The target was a response regulator from Bacteroidota, possibly a single domain of it.

Target sequence: MEVSIYWSIKSKQYYQYLFYLYRLIWKPIKKLLFIDDEPSLLELAPLMFDEYEVLASNAAGSILNLIEKFNPDIILLDIFMRMGGGLDICQTIKSHPKYASIPVLLMTAGTIKEEFYQYGADGIIEKPFDTPAVMMQISSLIE

Starting minibinder sequence: RPPPTDEDYTYIRIFLAARTALELIERYLDENGLTAEGNPEIGEAMDALRAIIEAAAAYLRPRL

In silico complex, binder last:
Amino acid sequence: MEVSIYWSIKSKQYYQYLFYLYRLIWKPIKKLLFIDDEPSLLELAPLMFDEYEVLASNAAGSILNLIEKFNPDIILLDIFMRMGGGLDICQTIKSHPKYASIPVLLMTAGTIKEEFYQYGADGIIEKPFDTPAVMMQISSLIE
Amino acid sequence: RPPPTDEDYTYIRIFLAARTALELIERYLDENGLTAEGNPEIGEAMDALRAIIEAAAAYLRPRL
């Protein structure tokens, strides 16, 4: 029973744990751009992704202007929107010399996954999605 | 604002499921040149989905 000596040696582990907790609590809040044309979904997006600073938009104006002003860390993009489809928007982002590095997750129901990667998507969210699972998928791309 | 509760997540899942079902029906009608007016049983199902979407959104909106 020579235990208490190792307790004092573990003070470095205590500071490592505090630093880890600090990173969890005080790390910079990531910015999520949510693109969909359903108004109630745009309204509720900040609640669904409450760990992020969320800008929800139907991208009626220029997607590139939204990205310039908001400076997102990640973009969630609905494929099937009335105004011209999310795949074209994804390609526009990924063709841009400054913004191509921003991760783009495409949201879709029942669509062939290989096609989406041809447009440069970094991942696919199947609808209906589970918000905690999507937040894990986001984390794998930006953290 | 406090994090979403388990009950909030339940309503989010209901909202997203109903919206996805409605999107798929709308896409089917469009792809086949059909309308809800020409297919009244489909139109009734779509209206039920809209009601579910609206009820879930109404529950969630105060959480914002």

All structures and outcomes were computed rather than measured, with each effect drawn from a comparison of predicted interfaces.

The first mutant carried the binder edits R19→L, L60→H, P62→R and L64→Q. On the target, R19 had touched E38, L60 and L64 had shared L44 and L47, and L64 had also reached E43; P62 had no regular partner. The mutant scored far below the starting design and could not be placed reliably on the target. Replacing two leucines with polar residues on a hydrophobic patch was a plausible cause.

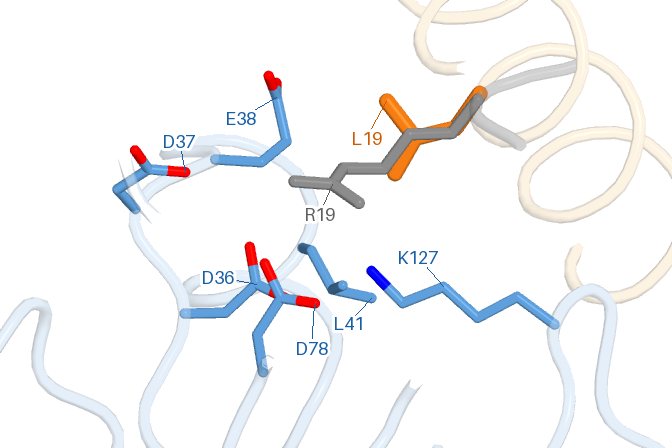
Binder edit R19→L, with the old side chain in gray, the new one in orange, and target residues including E38, L41 and K127 in blue. These views use one predicted model apiece and draw its polar contacts as dashes; the discussion ignores those that don't recur across predictions.

P3→Y, L16→M, L24→V and L60→V were made together. P3 had grazed target D50, L16 had rested on target M48 and F129, L24 on A109, and L60 on L44 and L47. This mutant came out far behind the start in the prediction. No dependable pose emerged, perhaps because three hydrophobic contacts had been reshaped at once.

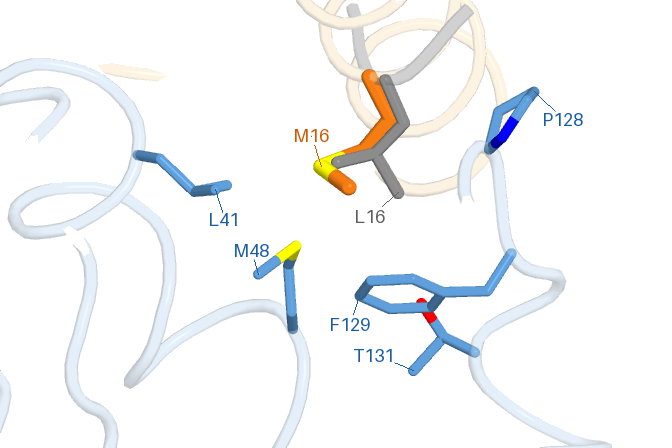
L16→M beside target L41, M48 and F129.

The next mutant combined R19→Y, L24→N, R63→Q and L64→Y. R19 had met target E38, L24 target A109, R63 target L47, and L64 target E43, L44 and L47. It scored below the start. Y19 hydrogen-bonded to target D36 and K127 and lay against E38 and L41, but N24 only brushed A109, Q63 had no lasting contact, and Y64 kept only L47. Binder R1 also lost its hydrogen bond to the backbone of target P46. These losses may have outweighed the new bonds.

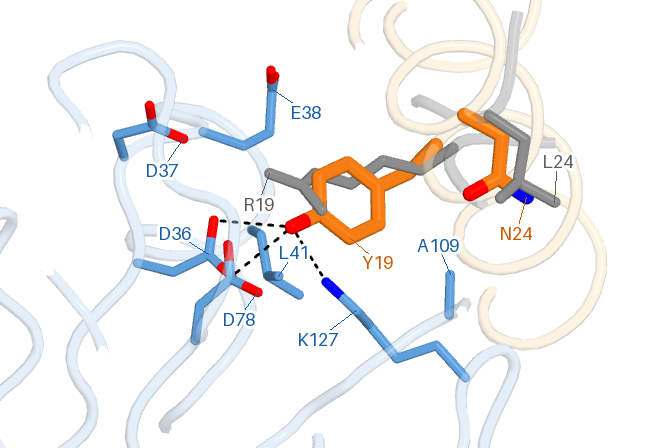
R19→Y and L24→N with target D36, E38, L41, A109 and K127.

F15→Y, R19→Q, E23→L and R27→F altered the binder's first helix. F15 had covered target S40, L41 and L44, while R19 and R27 had touched target E38 and F80, respectively. E23 had formed a salt bridge with target K127, close to the like-charged D78. The prediction put this mutant far behind the start. Its placement was uncertain, with the missing salt bridge and the added hydroxyl at position 15 both possible causes.

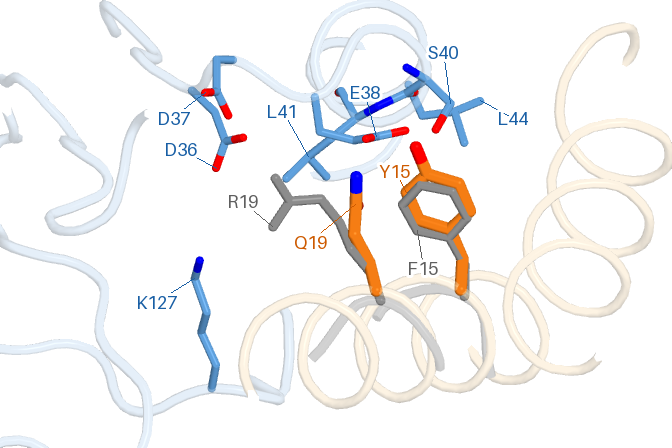
F15→Y and R19→Q, overlaid on the earlier pose, near target E38, S40, L41 and L44.

L16→V and L24→Y replaced the leucine on target M48 and F129 and the one on target A109. The pair scored far below the start and gave no trustworthy pose. Valine is shorter than leucine and less suited to a helix, and tyrosine may have been too bulky beside A109; either could have been responsible.

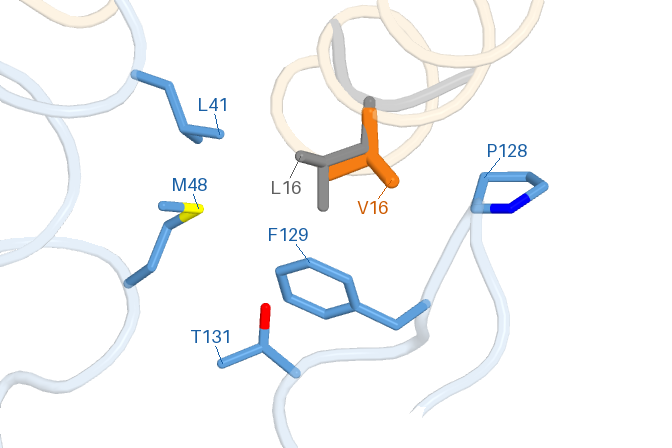
L16→V, overlaid on the earlier pose, with target M48 and F129.

R19→V alone replaced the first-helix arginine that had leaned on target E38. It came out ahead in the prediction and became the best design so far. V19 kept E38 and added target L41, although binder R1, Y9 and L64 lost contact with target L47, T131 and E43, respectively. A compact nonpolar side chain probably suited L41 better than a long charged one. Any similar benefit from the earlier R19→L could have been masked by its accompanying edits.

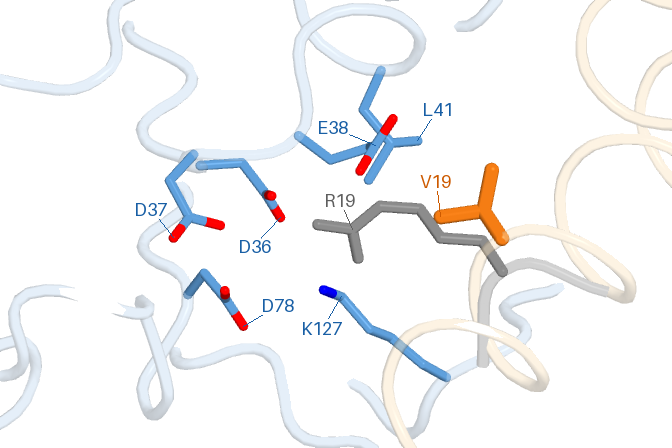
R19→V among target E38, L41 and K127.

With V19 in place, P4→L changed a residue of the N-terminal loop that had touched target D50, and A57→L changed a second-helix residue that had scarcely reached target L44. The mutant scored above the best design so far, and both edits were kept. L4 lay on target L47, and L57 on target S40 and L44. Both leucines appeared to extend coverage of the hydrophobic patch, though their contributions were not separated.

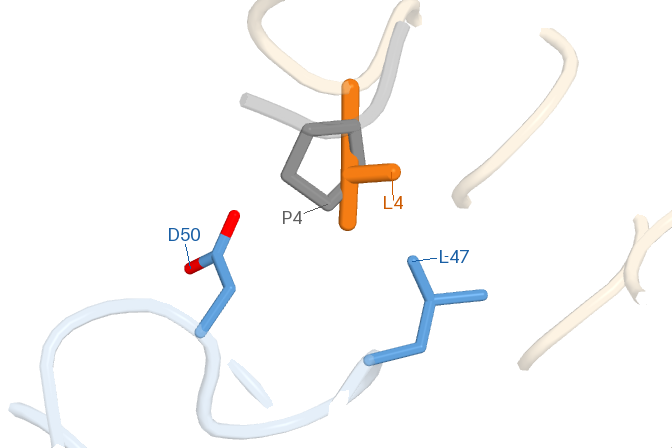
P4→L beside target L47 and D50.

L4→D, E26→Q, L60→Q and R63→Y followed. L4, L60 and R63 had all touched target L47, L60 had also covered L44, and E26 had formed a salt bridge with target R82. This mutant fell far behind the best design so far in the prediction, and its pose was unresolved. Polar groups likely made poor partners for the target's leucines, and neutralizing E26 may have added to the cost.

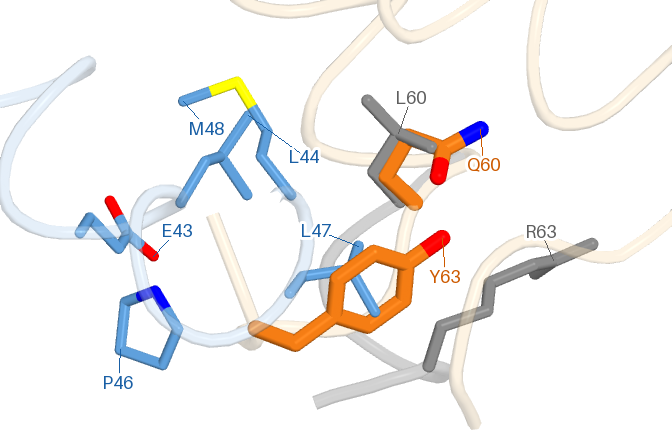
L60→Q and R63→Y, overlaid on the earlier pose, near target L44 and L47.

Another mutant joined R1→Y, Y9→W, T20→Y and L60→M. R1 had contacted target L47 and the P46 backbone, Y9 target P132, T20 target K127 and P128, and L60 target L44 and L47. It scored far below the best design so far. On the target, Y1 touched L47 and D50, W9 shifted to T131, Y20 added A109, and M60 kept both leucines. Binder L24 lost A109, and R61 no longer lay against target E43. The large Y20 may have displaced L24, but no edit was isolated.

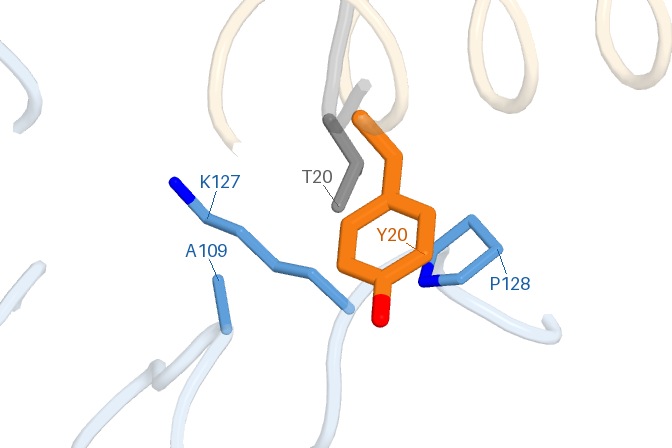
T20→Y with target A109, K127 and P128.

Y9→V, I53→L, L60→Y and L64→M came next. Y9 had rested on target P132, I53 had skimmed target S40, L60 had covered target L44 and L47, and L64 had shared L47. In the prediction the mutant came out far behind the best design so far. Without a reliable pose, there were no contacts to explain why.

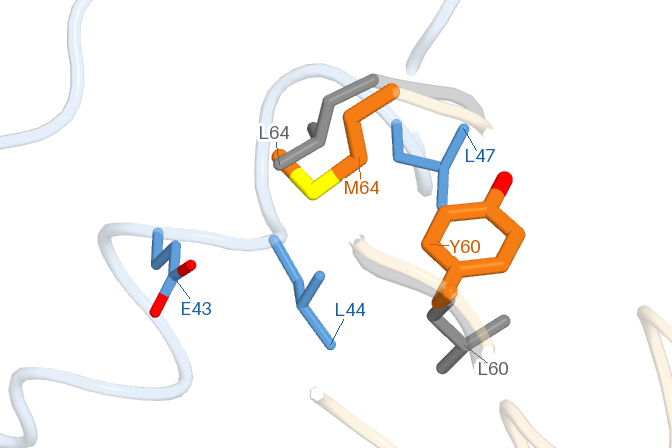
L60→Y and L64→M, overlaid on the earlier pose, beside target E43, L44 and L47.

T20→Y was paired with R27→F, replacing the threonine on target K127 and P128 and the arginine on target F80. The result scored far below the best design so far. Y20 kept the threonine's partners, whereas F27 made no consistent contact. Both mutants containing Y20 had fared poorly, suggesting limited room there, although losing F80 could also have mattered.

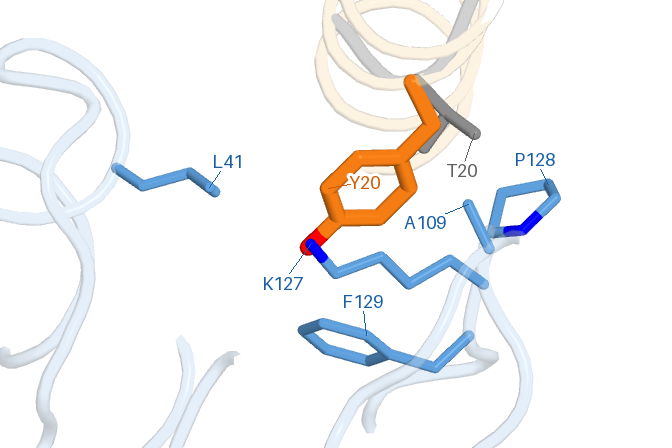
T20→Y near target K127, P128 and F129.

L60→Y was then made alone, at the second-helix position facing target L44 and L47. It scored about level with the best design so far and was not adopted. Y60 retained both partners. Binder Y9 gained target T131, and L16 and A17 gained target P128, while R61 and R63 ceased to lie against target E43 and L47. The aromatic ring apparently offered an adequate nonpolar substitute for leucine.

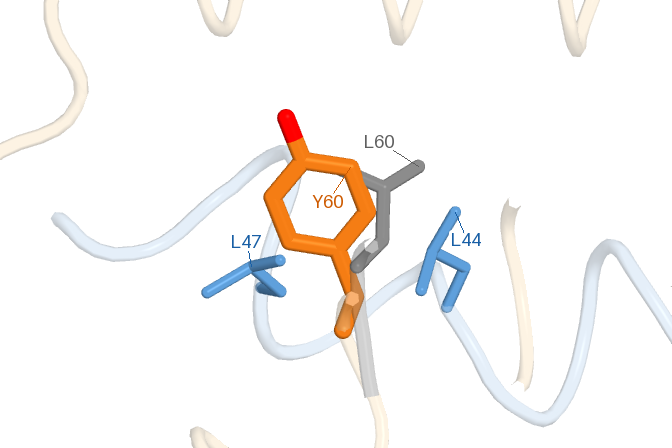
L60→Y against target L44 and L47.

P2→R, T35→S and A56→V, all at positions without regular target contacts, were combined with L60→Y, where leucine had covered target L44 and L47. This mutant came out ahead in the prediction, and all four edits entered the best design so far. Y60 held the same partners, and the other three still had none. Binder L4 gained target D50, and L57 and L64 gained target E43, while R61 stopped resting on E43 but kept its salt bridge. Since Y60 alone had been neutral, the other edits may have adjusted the binder's seating indirectly.

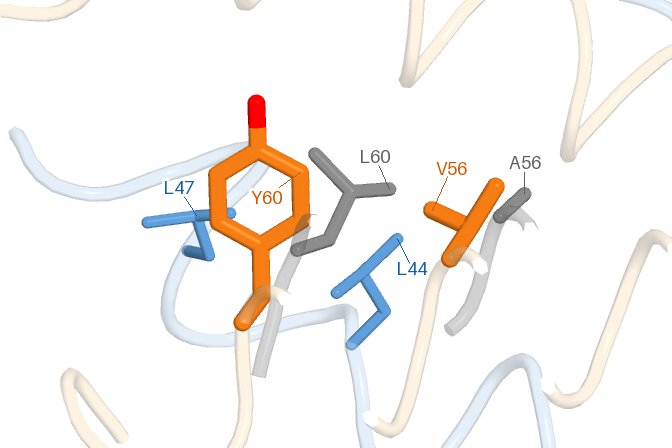
L60→Y and A56→V with target L44 and L47.

L4→R and I53→E replaced a leucine on target L47 and D50 and an isoleucine at the edge of target S40. The pair scored far below the best design so far. R4 kept its partners, adding a salt bridge to D50 and a hydrogen bond to the L47 backbone. E53 hydrogen-bonded to S40 but sat near target E38, and binder L64 lost target E43. Repulsion between E53 and E38 may have outweighed the new polar bonds.

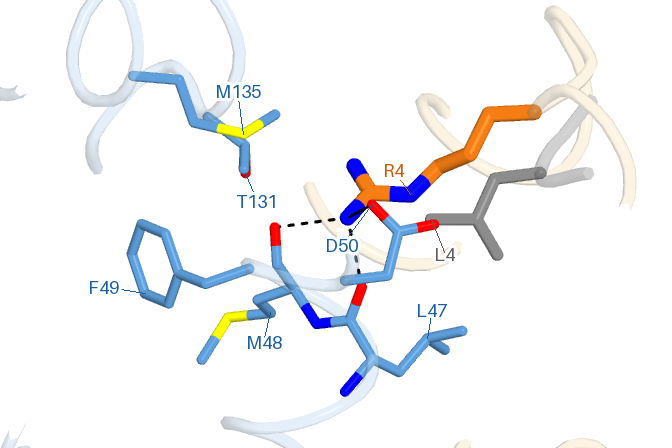
L4→R near target L47, M48 and D50.

I53→G removed the side chain that had brushed target S40, and R61→K changed the salt-bridge partner of target E43. The mutant came out behind the best design so far in the prediction. K61 preserved the bridge and G53 had no stable contact; binder R13 gained target P128 and F129, while V19 lost target L41. Glycine may have loosened the second helix, though the lysine could not be ruled out.

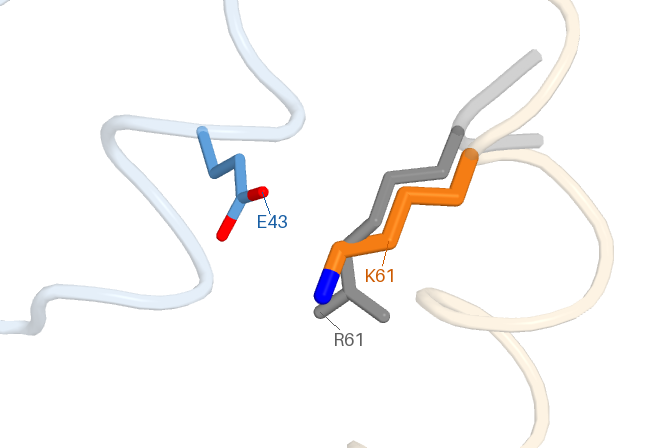
R61→K beside target E43.

L4→F and F15→Y enlarged the residue on target L47 and D50 and the one on target S40, L41 and L44. Together they scored far below the best design so far. F4 kept only L47, while Y15 retained its partners and hydrogen-bonded to S40 and the L41 backbone. Other binder residues gained target L47 and P128, but V19 lost L41 and L57 lost E43. Fitting a hydroxyl into this largely nonpolar site may have disturbed the packing, consistent with the earlier Y15 mutant, although neither isolated that edit.

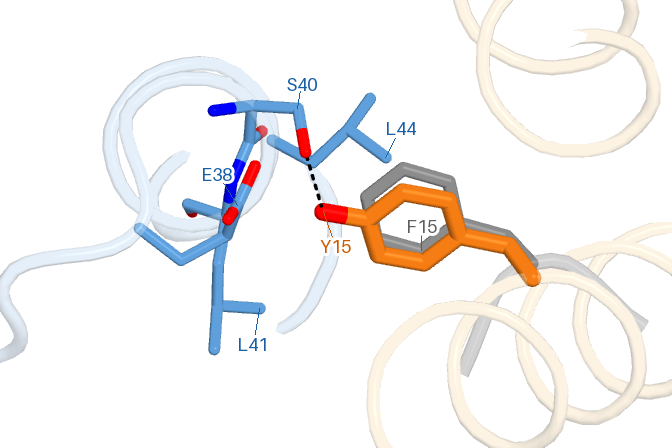
F15→Y among target S40, L41 and L44.

Y9→D and Y60→G replaced the tyrosine on target T131 and P132 and the one on target L44 and L47. The prediction placed this mutant far behind the best design so far, with no well-defined pose. Removing both rings probably sacrificed too much nonpolar contact, and glycine may also have weakened the helix.

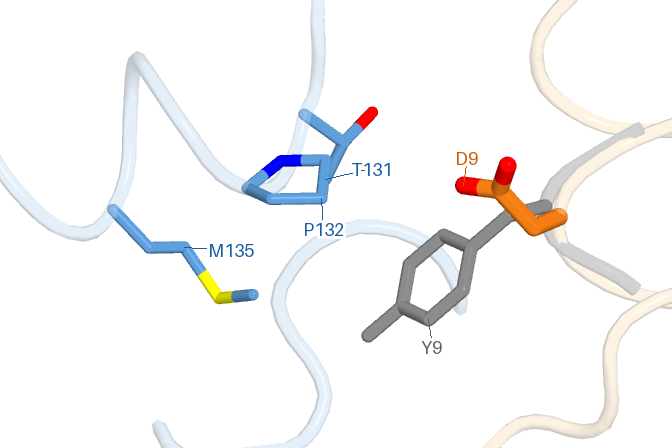
Y9→D, overlaid on the earlier pose, near target T131, P132 and M135.

Y9→Q alone changed the first-helix tyrosine that had rested on target T131 and P132. It scored roughly even with the best design so far and was not kept. Q9 still touched P132, suggesting that an aromatic ring was dispensable there.

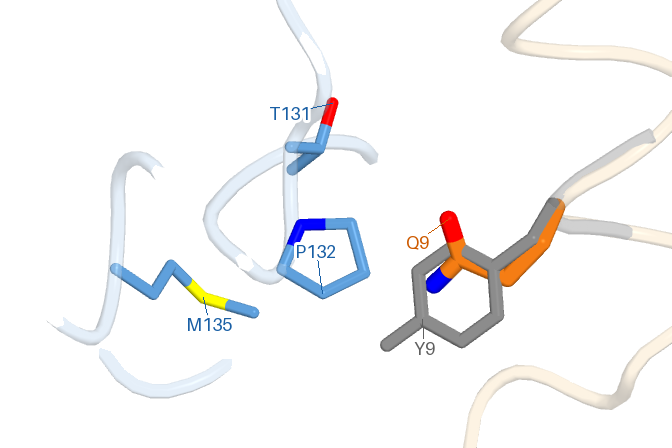
Y9→Q with target T131, P132 and M135.

The best design overall carried P2→R, P4→L, R19→V, T35→S, A56→V, A57→L and L60→Y. It scored far above the start, and its interface was predicted with confidence.

Final sequence: RRPLTDEDYTYIRIFLAAVTALELIERYLDENGLSAEGNPEIGEAMDALRAIIEAVLAYYRPRL

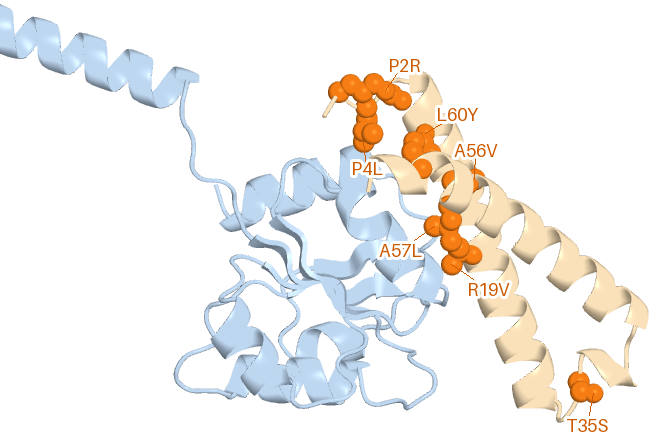
The final complex, with the target in pale blue, the binder in pale orange, and side chains that differ from the start as orange spheres.

The predictions favored a binder that covered target L41, L44, L47, M48 and F129 with nonpolar side chains. The first helix supplied I12, F15, L16 and a compact V19, the only edit shown to help on its own. Leucines at binder positions 4, 57 and 64 extended that cover, along with leucine or tyrosine at 60, while position 9 accepted tyrosine or glutamine. The favored design also kept a small T20 against target K127 and P128, L24 on target A109, and salt bridges from binder R13, E23, E26 and R61 to target D130, K127, R82 and E43, respectively.

The evidence on what to avoid came from combined edits and was therefore less certain. The predictions disfavored mutants with small residues, histidine or glutamine at binder position 60, tyrosine at 15 or 20, replacements for L16 or L24, and glutamate or glycine at 53. Added hydrogen bonds did not rescue mutants that also lost nonpolar contacts or brought like charges together.